Engineer: What chemical problem does this site pose?

Analyst: The target is a PqqD family protein from Plebeiobacterium, and its site mixes three surfaces. One is a greasy, partly aromatic pocket on its helices, lined by Ile29, Ala30, Ile33, Phe61, His64, Tyr68, Met71 and Phe75. Another is a strand, Gly21 to Asn27, whose backbone can pair with a binder strand. The third is a sheet face with Phe14 and Phe16 beside the polar Ser12. Glu22 and Asp55 add negative charge. A binder has to bury grease, pair backbone and match charge all at once.

Engineer: Here are the two chains.

Target: MKVSNNISISKSGFVFDSKTGESYSLNGIAKEIMELLVEGRSEEEIIEYITTKYDVSPELFARHLDDYIQMLSHFNLTENE
Starting binder: GKKPKLTFEPEEAGENYPYFGNGIQKLKYKFDVKNATPKSAKKELKKAKKLIKDAKKAGDKKKEDNLKFRYQIIQSILKKLNQ

Co-folded model of the target and the binder:
């Protein structure tokens, strides 16, 4: 999974997709995850990063991460590998 | 040190714990980039400036900053259209 190269992301979590003209807002955790995805980190690496930084079970976070990535795909903000 | 607990319940968010639930929201600020012209881009910049002013009056600093960022992007699109 790879983030689309047509998006612009602000420091405050605003996302603009230059392909569609759509705008999105990311909350703080979603922005952290998006930055890791843009860097090319795997889902496993993201889970390790988040569970090291925050008190959350890896299994619970992984389910919410999957939901988040599905939503990104729904908005056409990802590319399939 | 104690790691902050990550919450997935919206009622707990923001004040006590970092929140990760529905982390992305689609906004109502669509601009048709594919069919953009200098005229449509100028019209959108006018609308965007009003949205910035309204967000500033409302004291919503995050929204104001987001809209300023969007304004700069549309401004860049207009410059490319004029080339």
């Amino acid at each position: 999974m790879k983030v689309s190269n047509n998006i612009s992301i602000s420091k405050s979590g605003f996302v603009f997709d230059s392909k569609t003209g759509e705008s999105y807002s990311l909350n703080g955790i979603a922005k952290e995850i998006m930055e890791l995805l843009v860097e090319g980190r795997s889902e496993e690496e993201i889970i390790e990063y988040i569970t090291t930084k925050y008190d959350v079970s890896p299994e619970l976070f992984a389910r919410h991460l999957d939901d988040y990535i599905q939503m990104l795909s729904h908005f056409n903000l990802t590319e399939n590998e | 040190g104690k790691k902050p607990k990550l919450t997935f319940e919206p009622e707990e968010a923001g004040e006590n714990y970092p929140y990760f639930g529905n982390g992305i929201q689609k906004l109502k600020y669509k601009f048709d980039v594919k069919n953009a012209t200098p005229k449509s881009a100028k019209k959108e910049l006018k609308k965007a400036k009003k949205l910035i002013k309204d967000a500033k009056k409302a004291g919503d600093k995050k929204k104001e900053d987001n809209l300023k960022f969007r304004y700069q992007i549309i401004q860049s699109i207009l410059k490319k259209l004029n080339q």

Analyst: In the starting minibinder, the strands and loops from Lys3 to Phe31 cover the pocket and pair with the target strand, while helix 2 lies over Ser12, Phe14 and Phe16. Nobody has measured binding here: the structures and the effects of every substitution come from a structure prediction model.

Engineer: Should I expect Q25R to leave binding to the target intact, or change it?

Analyst: Leave it intact, by the prediction. Binder residue 25 sits on strand 3, and its backbone pairs with the backbone of target Ser25 both before and after. The contact belongs to the backbone, which probably explains why the new side chain matters so little. The incumbent keeps Gln25.

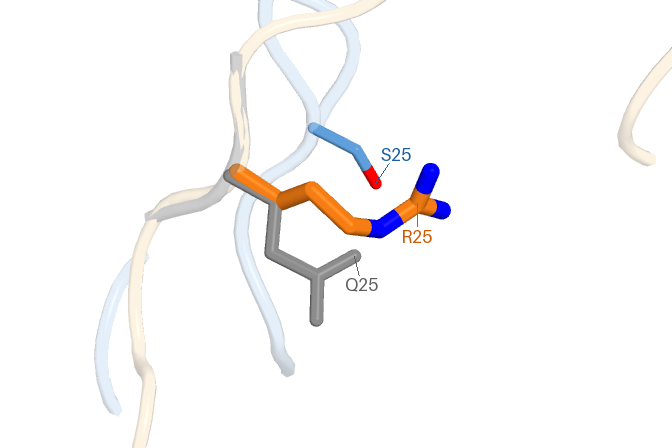
Close-up of Q25R beside target Ser25, with the old side chain in gray, the new one in orange and the target in blue. In every panel, a dashed line is a polar contact in that particular model; the description keeps to bonds found in a majority of the models.

Engineer: Explain what I24H + Y29H + K62A + R70K does to the binding of the binder.

Analyst: It is predicted to impair binding severely, so the incumbent stays. In the incumbent, Ile24 on strand 3 fills the greasy pocket against target Tyr24, Leu26, Tyr68, Met71, Leu72 and Phe75. Tyr29 on strand 4 lies on Ser23, and on helix 2 Lys62 meets Ser12 and Arg70 meets Phe14. The model finds no reliable placement for the variant, so its contacts can't be read. Polar histidine in place of Ile24 is a likely contributor, but the four changes aren't separated.

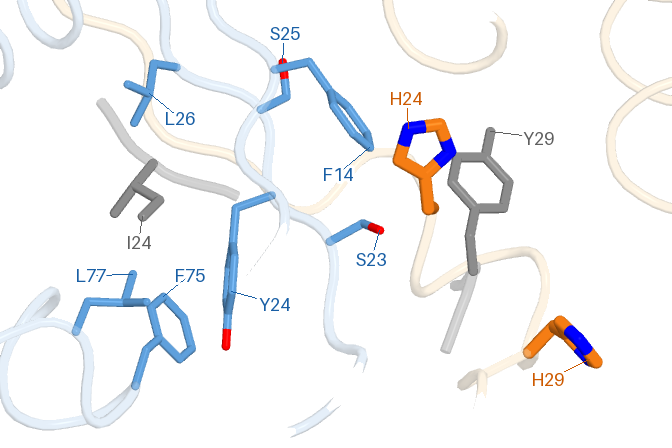
Close-up of I24H and Y29H, laid onto the earlier design's pose, near target Ser23, Tyr24, Leu26 and Phe75.

Engineer: With respect to the target, is the F20V + I24K + F31Y + V33P variant predicted to be an improvement on the incumbent?

Analyst: No, a large step backward, and the incumbent is unchanged. Phe20, in a loop, packs against target Ile29, Ala30, Ile33, Phe61, His64 and Tyr68. Ile24 fills the neighboring part of the pocket, Phe31 pairs its backbone with Gly21, and Val33 makes only marginal contact. Again the variant has no trustworthy pose. A smaller side chain at 20 and a charged one at 24 both suit a greasy pocket poorly, which may account for the loss, though the blame can't be divided.

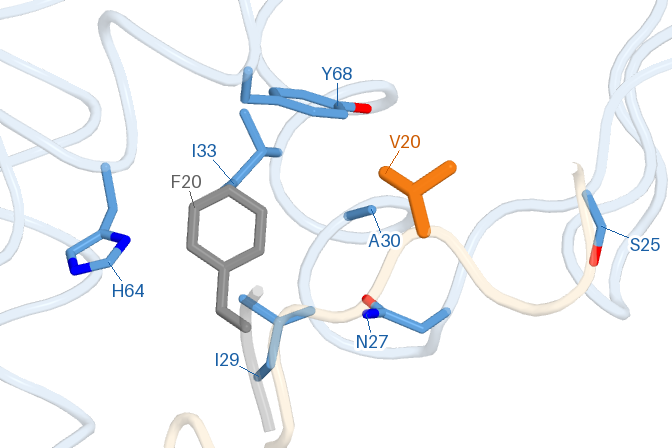
Close-up of F20V, laid onto the earlier design's pose, near target Ile29, Ala30, Ile33, His64 and Tyr68.

Engineer: Imagine a version that differs from the incumbent only by F20Y + N66D + R70S + I73G. How would its affinity for the target compare?

Analyst: Much lower predicted affinity than the reference, which therefore stands. Phe20 holds the pocket as before. On helix 2, Asn66 hydrogen-bonds to target Ser12 and packs on Phe14, Arg70 also packs on Phe14, and Ile73 covers Phe16. No dependable pose emerges for the variant. Serine and glycine offer less surface to those two phenylalanines, a plausible part of the cost, but nothing here isolates any one substitution.

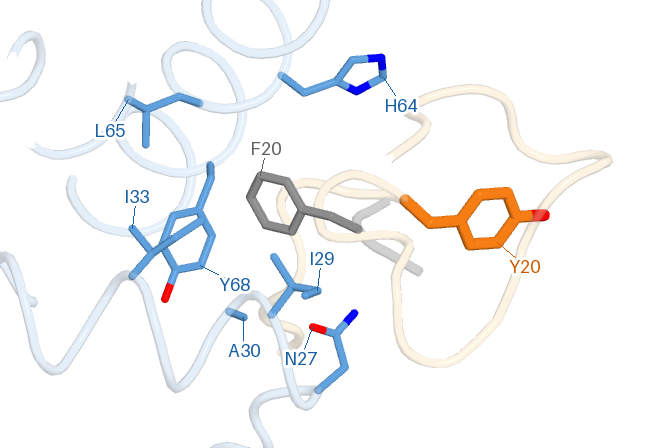
Close-up of F20Y, laid onto the earlier design's pose, near target Ile29, Ala30, Ile33, His64 and Tyr68.

Engineer: If the F8H + I24V + L27I + K62V variant were made, would it lose grip on the target?

Analyst: Yes, its predicted grip loosens, and the incumbent holds. Phe8, a loop residue, packs on target Val56, Leu60 and His64; His8 keeps only His64. Val24 and Ile27 retain all the contacts of the residues they replace, while Val62 nearly loses Ser12. Phe20 also leaves Ala30, and Tyr29 leaves Ser23. The likeliest reason is the smaller, more polar ring at 8, though the other changes came with it.

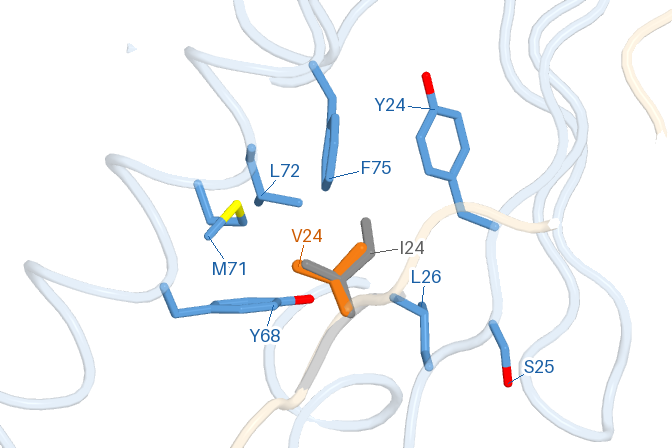
Close-up of I24V near target Tyr24, Leu26, Tyr68, Met71, Leu72 and Phe75.

Engineer: Should I expect I24V + Y29L + K30E + V33R to leave binding intact, or change it?

Analyst: Change it, for the worse, the model predicts; the incumbent remains. Val24 again keeps the pocket contacts of Ile24. On strand 4, Leu29 has only marginal contact where Tyr29 packed on target Ser23, and Lys30 gives up its salt bridge with Glu22 for a glutamate. Arg33 does gain packing on Lys19 and Thr20. Two negative charges close together at 30 and Glu22 should repel, which is a reasonable inference for the loss but not an isolated one.

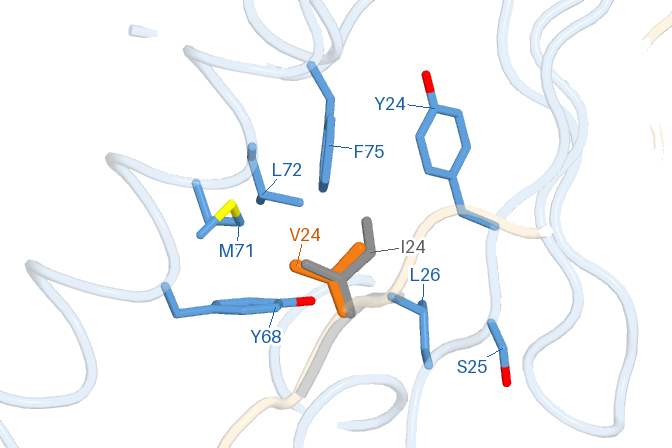
Close-up of I24V within the four-substitution variant, near target Tyr24, Leu26, Tyr68, Met71, Leu72 and Phe75.

Engineer: Explain what L6D + F8M + K26H + F69M does to binding.

Analyst: It is predicted to impair binding, so nothing carries forward. Leu6 on strand 1 packs on target Ile29, Tyr54, Val56 and Phe61 and pairs its backbone with Asp55; Asp6 has no lasting contact. Met8 trades Leu60 and His64 for Asp55 and Ser57. His26 swaps the Glu22 salt bridge for a hydrogen bond, and Met69 keeps the contacts of Phe69 while adding Val15. The whole pose shifts, and Lys3 loses its hold on Thr51, Lys53 and Tyr54. A charged residue in the greasy spot of Leu6, near the negative Asp55, probably hurts, but the cause is shared.

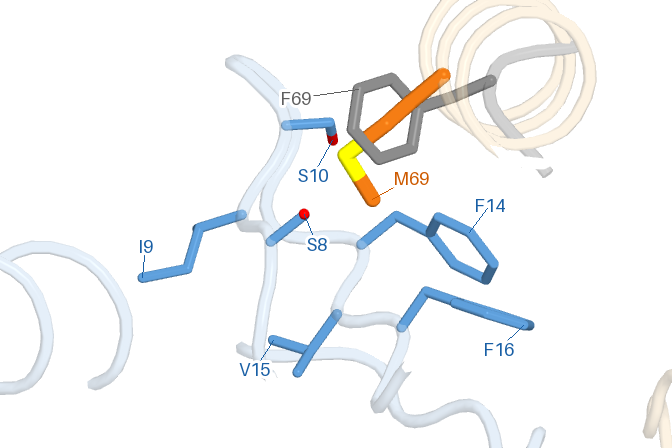
Close-up of F69M near target Ser8, Ile9, Ser10, Phe14, Val15 and Phe16.

Engineer: Is F8H + Y19L + Q25V + N66H predicted to be an improvement on the incumbent?

Analyst: No, a step backward, and the incumbent is kept. His8 has no steady contact here, so the packing of Phe8 is gone. Leu19 on strand 2 newly meets target His64 and Tyr68, and Val25 preserves the backbone pairing with Ser25. His66 still packs on Phe14 but loses the hydrogen bond to Ser12. Leu6 also loses its backbone bond with Asp55. Whatever Leu19 adds, it evidently doesn't offset the rest; loss of the aromatic packing at 8 is a plausible reason.

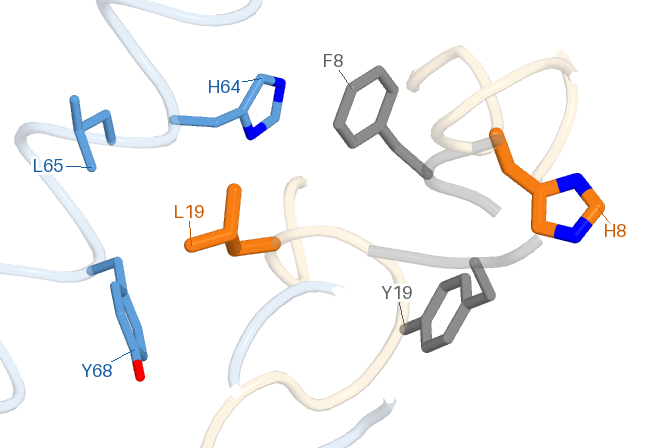
Close-up of Y19L and F8H, with the old binder laid onto the new pose, near target His64, Leu65 and Tyr68.

Engineer: Imagine a version that differs from the incumbent only by N66D. How would its affinity compare?

Analyst: Higher predicted affinity than the reference, so Asp66 joins the incumbent. The listed contacts are identical: residue 66 on helix 2 hydrogen-bonds to target Ser12 and packs on Phe14 either way. The contacts therefore don't explain the gain. One possibility is that a charged carboxylate makes a stronger hydrogen bond to the serine than a neutral amide. This substitution stands alone, so the predicted benefit is its own.

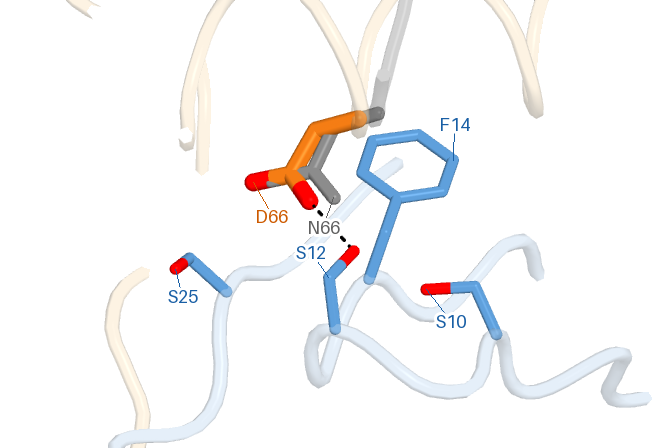
Close-up of N66D near target Ser10, Ser12 and Phe14.

Engineer: If P4R + K5R + D66M + R70D were made on that design, would it lose grip on the target?

Analyst: Yes, by a wide margin in the prediction, and the Asp66 design stays. In the first loop, Arg4 keeps the backbone pairing with target Asp55 but loses Pro4's packing on Tyr54; Arg5 is as marginal as Lys5. Met66 keeps Phe14 but has no hydrogen bond to Ser12, and Asp70 loses Phe14. The salt bridge from Lys26 to Glu22 disappears too. Methionine can't replace the polar contact of Asp66, a likely part of the damage.

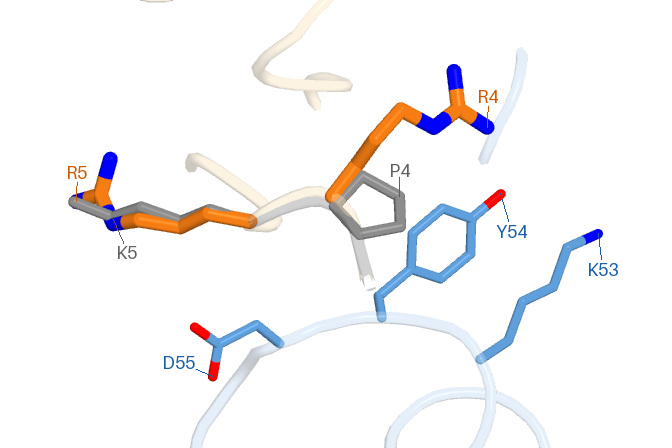
Close-up of P4R and K5R near target Lys53, Tyr54 and Asp55.

Engineer: Should I expect P18V + Q25R + L27G + R70Y to leave binding intact, or change it?

Analyst: Change it, for the better, in the model's view; all four substitutions enter the incumbent. Val18 on strand 2 keeps Pro18's packing on target Ile29 and Tyr54, and Arg25 keeps its backbone pairing. Gly27 gives up side-chain packing on Phe14, Ser23, Tyr24 and Ser25 but retains the backbone bond with Ser23. Tyr70 on helix 2 covers Phe16 as well as Phe14, and Tyr29 now reaches Phe14. More aromatic contact on that face may explain the gain. Q25R is neutral by itself in the starting design, but the other three aren't separated.

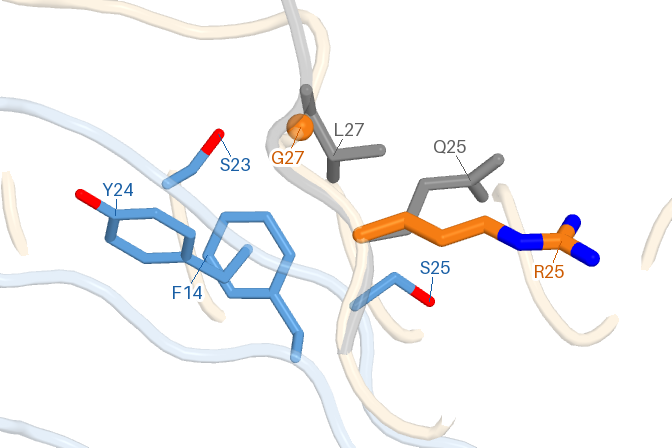
Close-up of L27G and Q25R near target Phe14, Ser23, Tyr24 and Ser25.

Engineer: Explain what L6M + F8Y + F31W + F69W does to binding.

Analyst: It is predicted to impair binding badly, so the incumbent is untouched. Met6 keeps Leu6's packing but loses its backbone bond with target Asp55. Tyr8 keeps Leu60 and His64 but not Val56. Trp31 holds the backbone pairing with Gly21, and Trp69 even extends to Val15 and Phe16. More contact at 69 doesn't rescue the variant. The contacts lost at 6 and 8 look small beside so large a drop, so they explain it only in part.

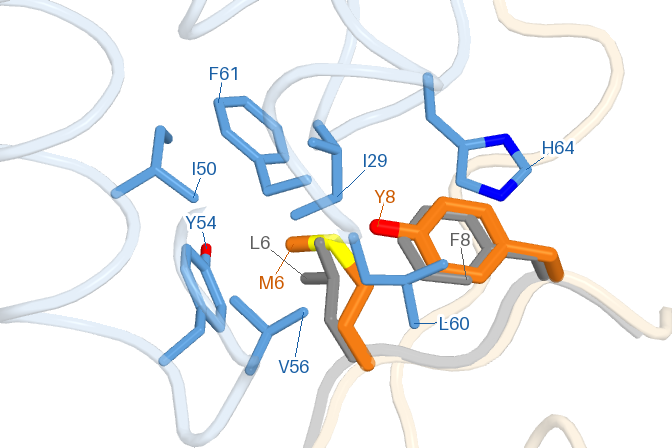
Close-up of L6M and F8Y near target Ile29, Tyr54, Val56, Leu60, Phe61 and His64.

Engineer: Is Y70P predicted to be an improvement on the incumbent?

Analyst: No, a large step backward, and Tyr70 stays. Pro70 still touches target Phe14 and Phe16, so the direct contacts don't account for the fall. Nearby, Tyr29 moves from Phe14 to Phe16 and Val33 from Phe16 to Thr20. Proline disrupts helices, and position 70 lies within helix 2, so a disturbed helix is the likely reason. As a single substitution, it carries the whole predicted loss.

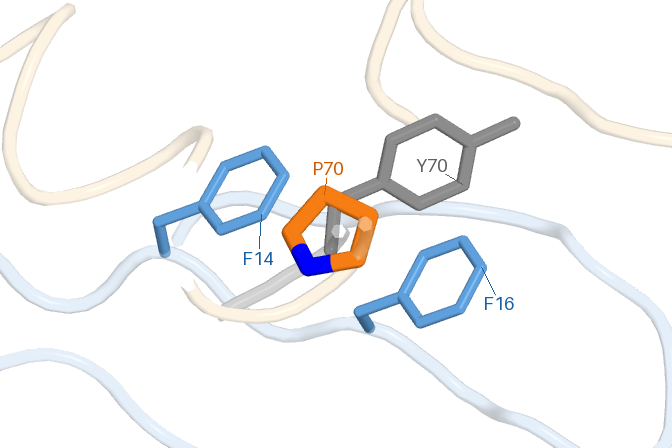
Close-up of Y70P, with the old binder laid onto the new pose, near target Phe14 and Phe16.

Engineer: Imagine a version that differs from the incumbent only by P4A + G23E + I24S + D66P. How would its affinity compare?

Analyst: Much lower predicted affinity than the reference, which is retained. The incumbent has Pro4 on target Tyr54, Gly23 pairing its backbone with Asn27, Ile24 in the pocket and Asp66 bonded to Ser12. The model can't place the variant with confidence. Small, polar Ser24 would fill the greasy pocket poorly, and another proline enters helix 2; either could contribute, and the candidate doesn't tell them apart.

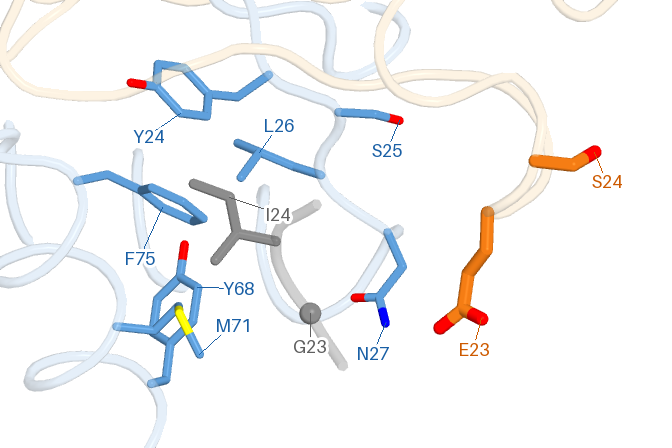
Close-up of I24S and G23E, laid onto the earlier design's pose, near target Tyr24, Leu26, Asn27, Tyr68, Met71 and Phe75.

Engineer: If A13K + N22K + D54N + K63E were made, would it lose grip on the target?

Analyst: No, its predicted grip tightens, and all four substitutions are carried forward. Residues 13, 54 and 63 have no steady target contact before or after. Lys22, in a loop, moves from the fringe of target Asn27 to that of Tyr68 and Met71. Elsewhere, Phe20's backbone gains a hydrogen bond to Asn27 and Arg25 packs on Ser25, while Lys5 leaves Asp55. These modest shifts don't clearly explain the gain, and no single substitution can claim it.

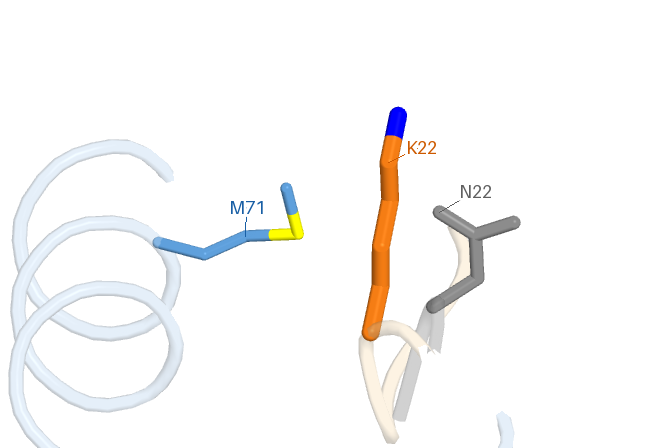
Close-up of N22K near target Met71.

Engineer: Should I expect I24K + K62M + D65H + D66N to leave binding intact, or change it?

Analyst: Change it, much for the worse, according to the prediction; the incumbent survives. Lys24 loses every pocket contact that Ile24 made. On helix 2, Met62 drops the hydrogen bond to the backbone of target Ser12, His65 stays marginal, and Asn66 bonds to both Ser10 and Ser12. The pose shifts, and Phe20 loses Ile29 and its backbone bond to Asn27. A charged lysine is a poor match for the greasy pocket, the likeliest reason, though three other changes accompany it.

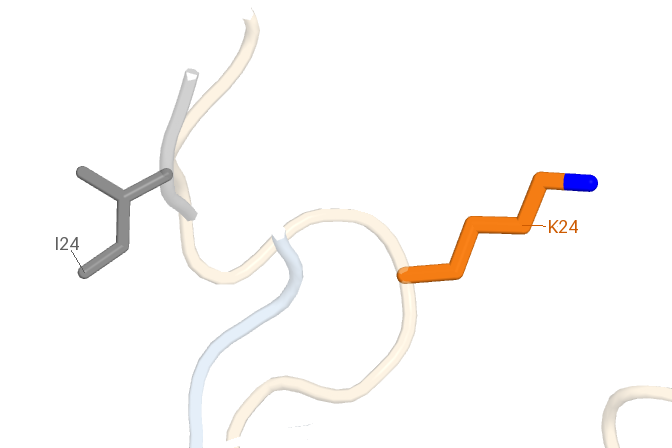
Close-up of I24K, with the old binder laid onto the new pose; no target residue is close enough to be drawn.

Engineer: Which design stands as the overall best?

Analyst: The one carrying N66D, then P18V + Q25R + L27G + R70Y, then A13K + N22K + D54N + K63E. Its predicted improvement over the start is large, and its modelled interface is confident.

Final binder: GKKPKLTFEPEEKGENYVYFGKGIRKGKYKFDVKNATPKSAKKELKKAKKLIKNAKKAGDKKEEDDLKFYYQIIQSILKKLNQ

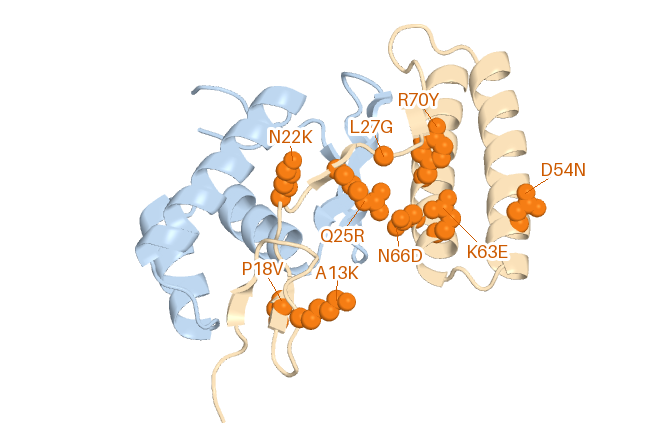
The whole final complex, with the target in pale blue, the binder in pale orange and the side chains that differ from the start as orange spheres.

Engineer: So what does this target want from a binder?

Analyst: The predictions favor grease in the pocket: isoleucine at 24, phenylalanine at 20 and 8, and leucine at 6. Variants with histidine, lysine or serine at 24 all fall far behind. Valine there keeps the contacts, yet both variants carrying it slip, with other changes present. No replacement tried at 6, 8 or 20 appears in an improved design, though none was tested alone.

Along the strand, backbone pairing by residues 23, 25, 27, 29 and 31 matters alongside side chains: Gly27 sits in an improved design despite its lost packing. Lysines at 26 and 30 suit the negative Glu22, and a glutamate at 30 is best avoided.

On helix 2, the clearest lesson is aspartate at 66, facing Ser12. Lysine at 62 also reaches Ser12, and its replacements appear only in weaker variants. Phenylalanine at 69, tyrosine at 70 and isoleucine at 73 cover the aromatic face; tyrosine's benefit comes from a group of changes, but proline at 70 is clearly unfavorable by itself. The gains at 13, 22, 54 and 63 remain a group effect without a clear contact to credit.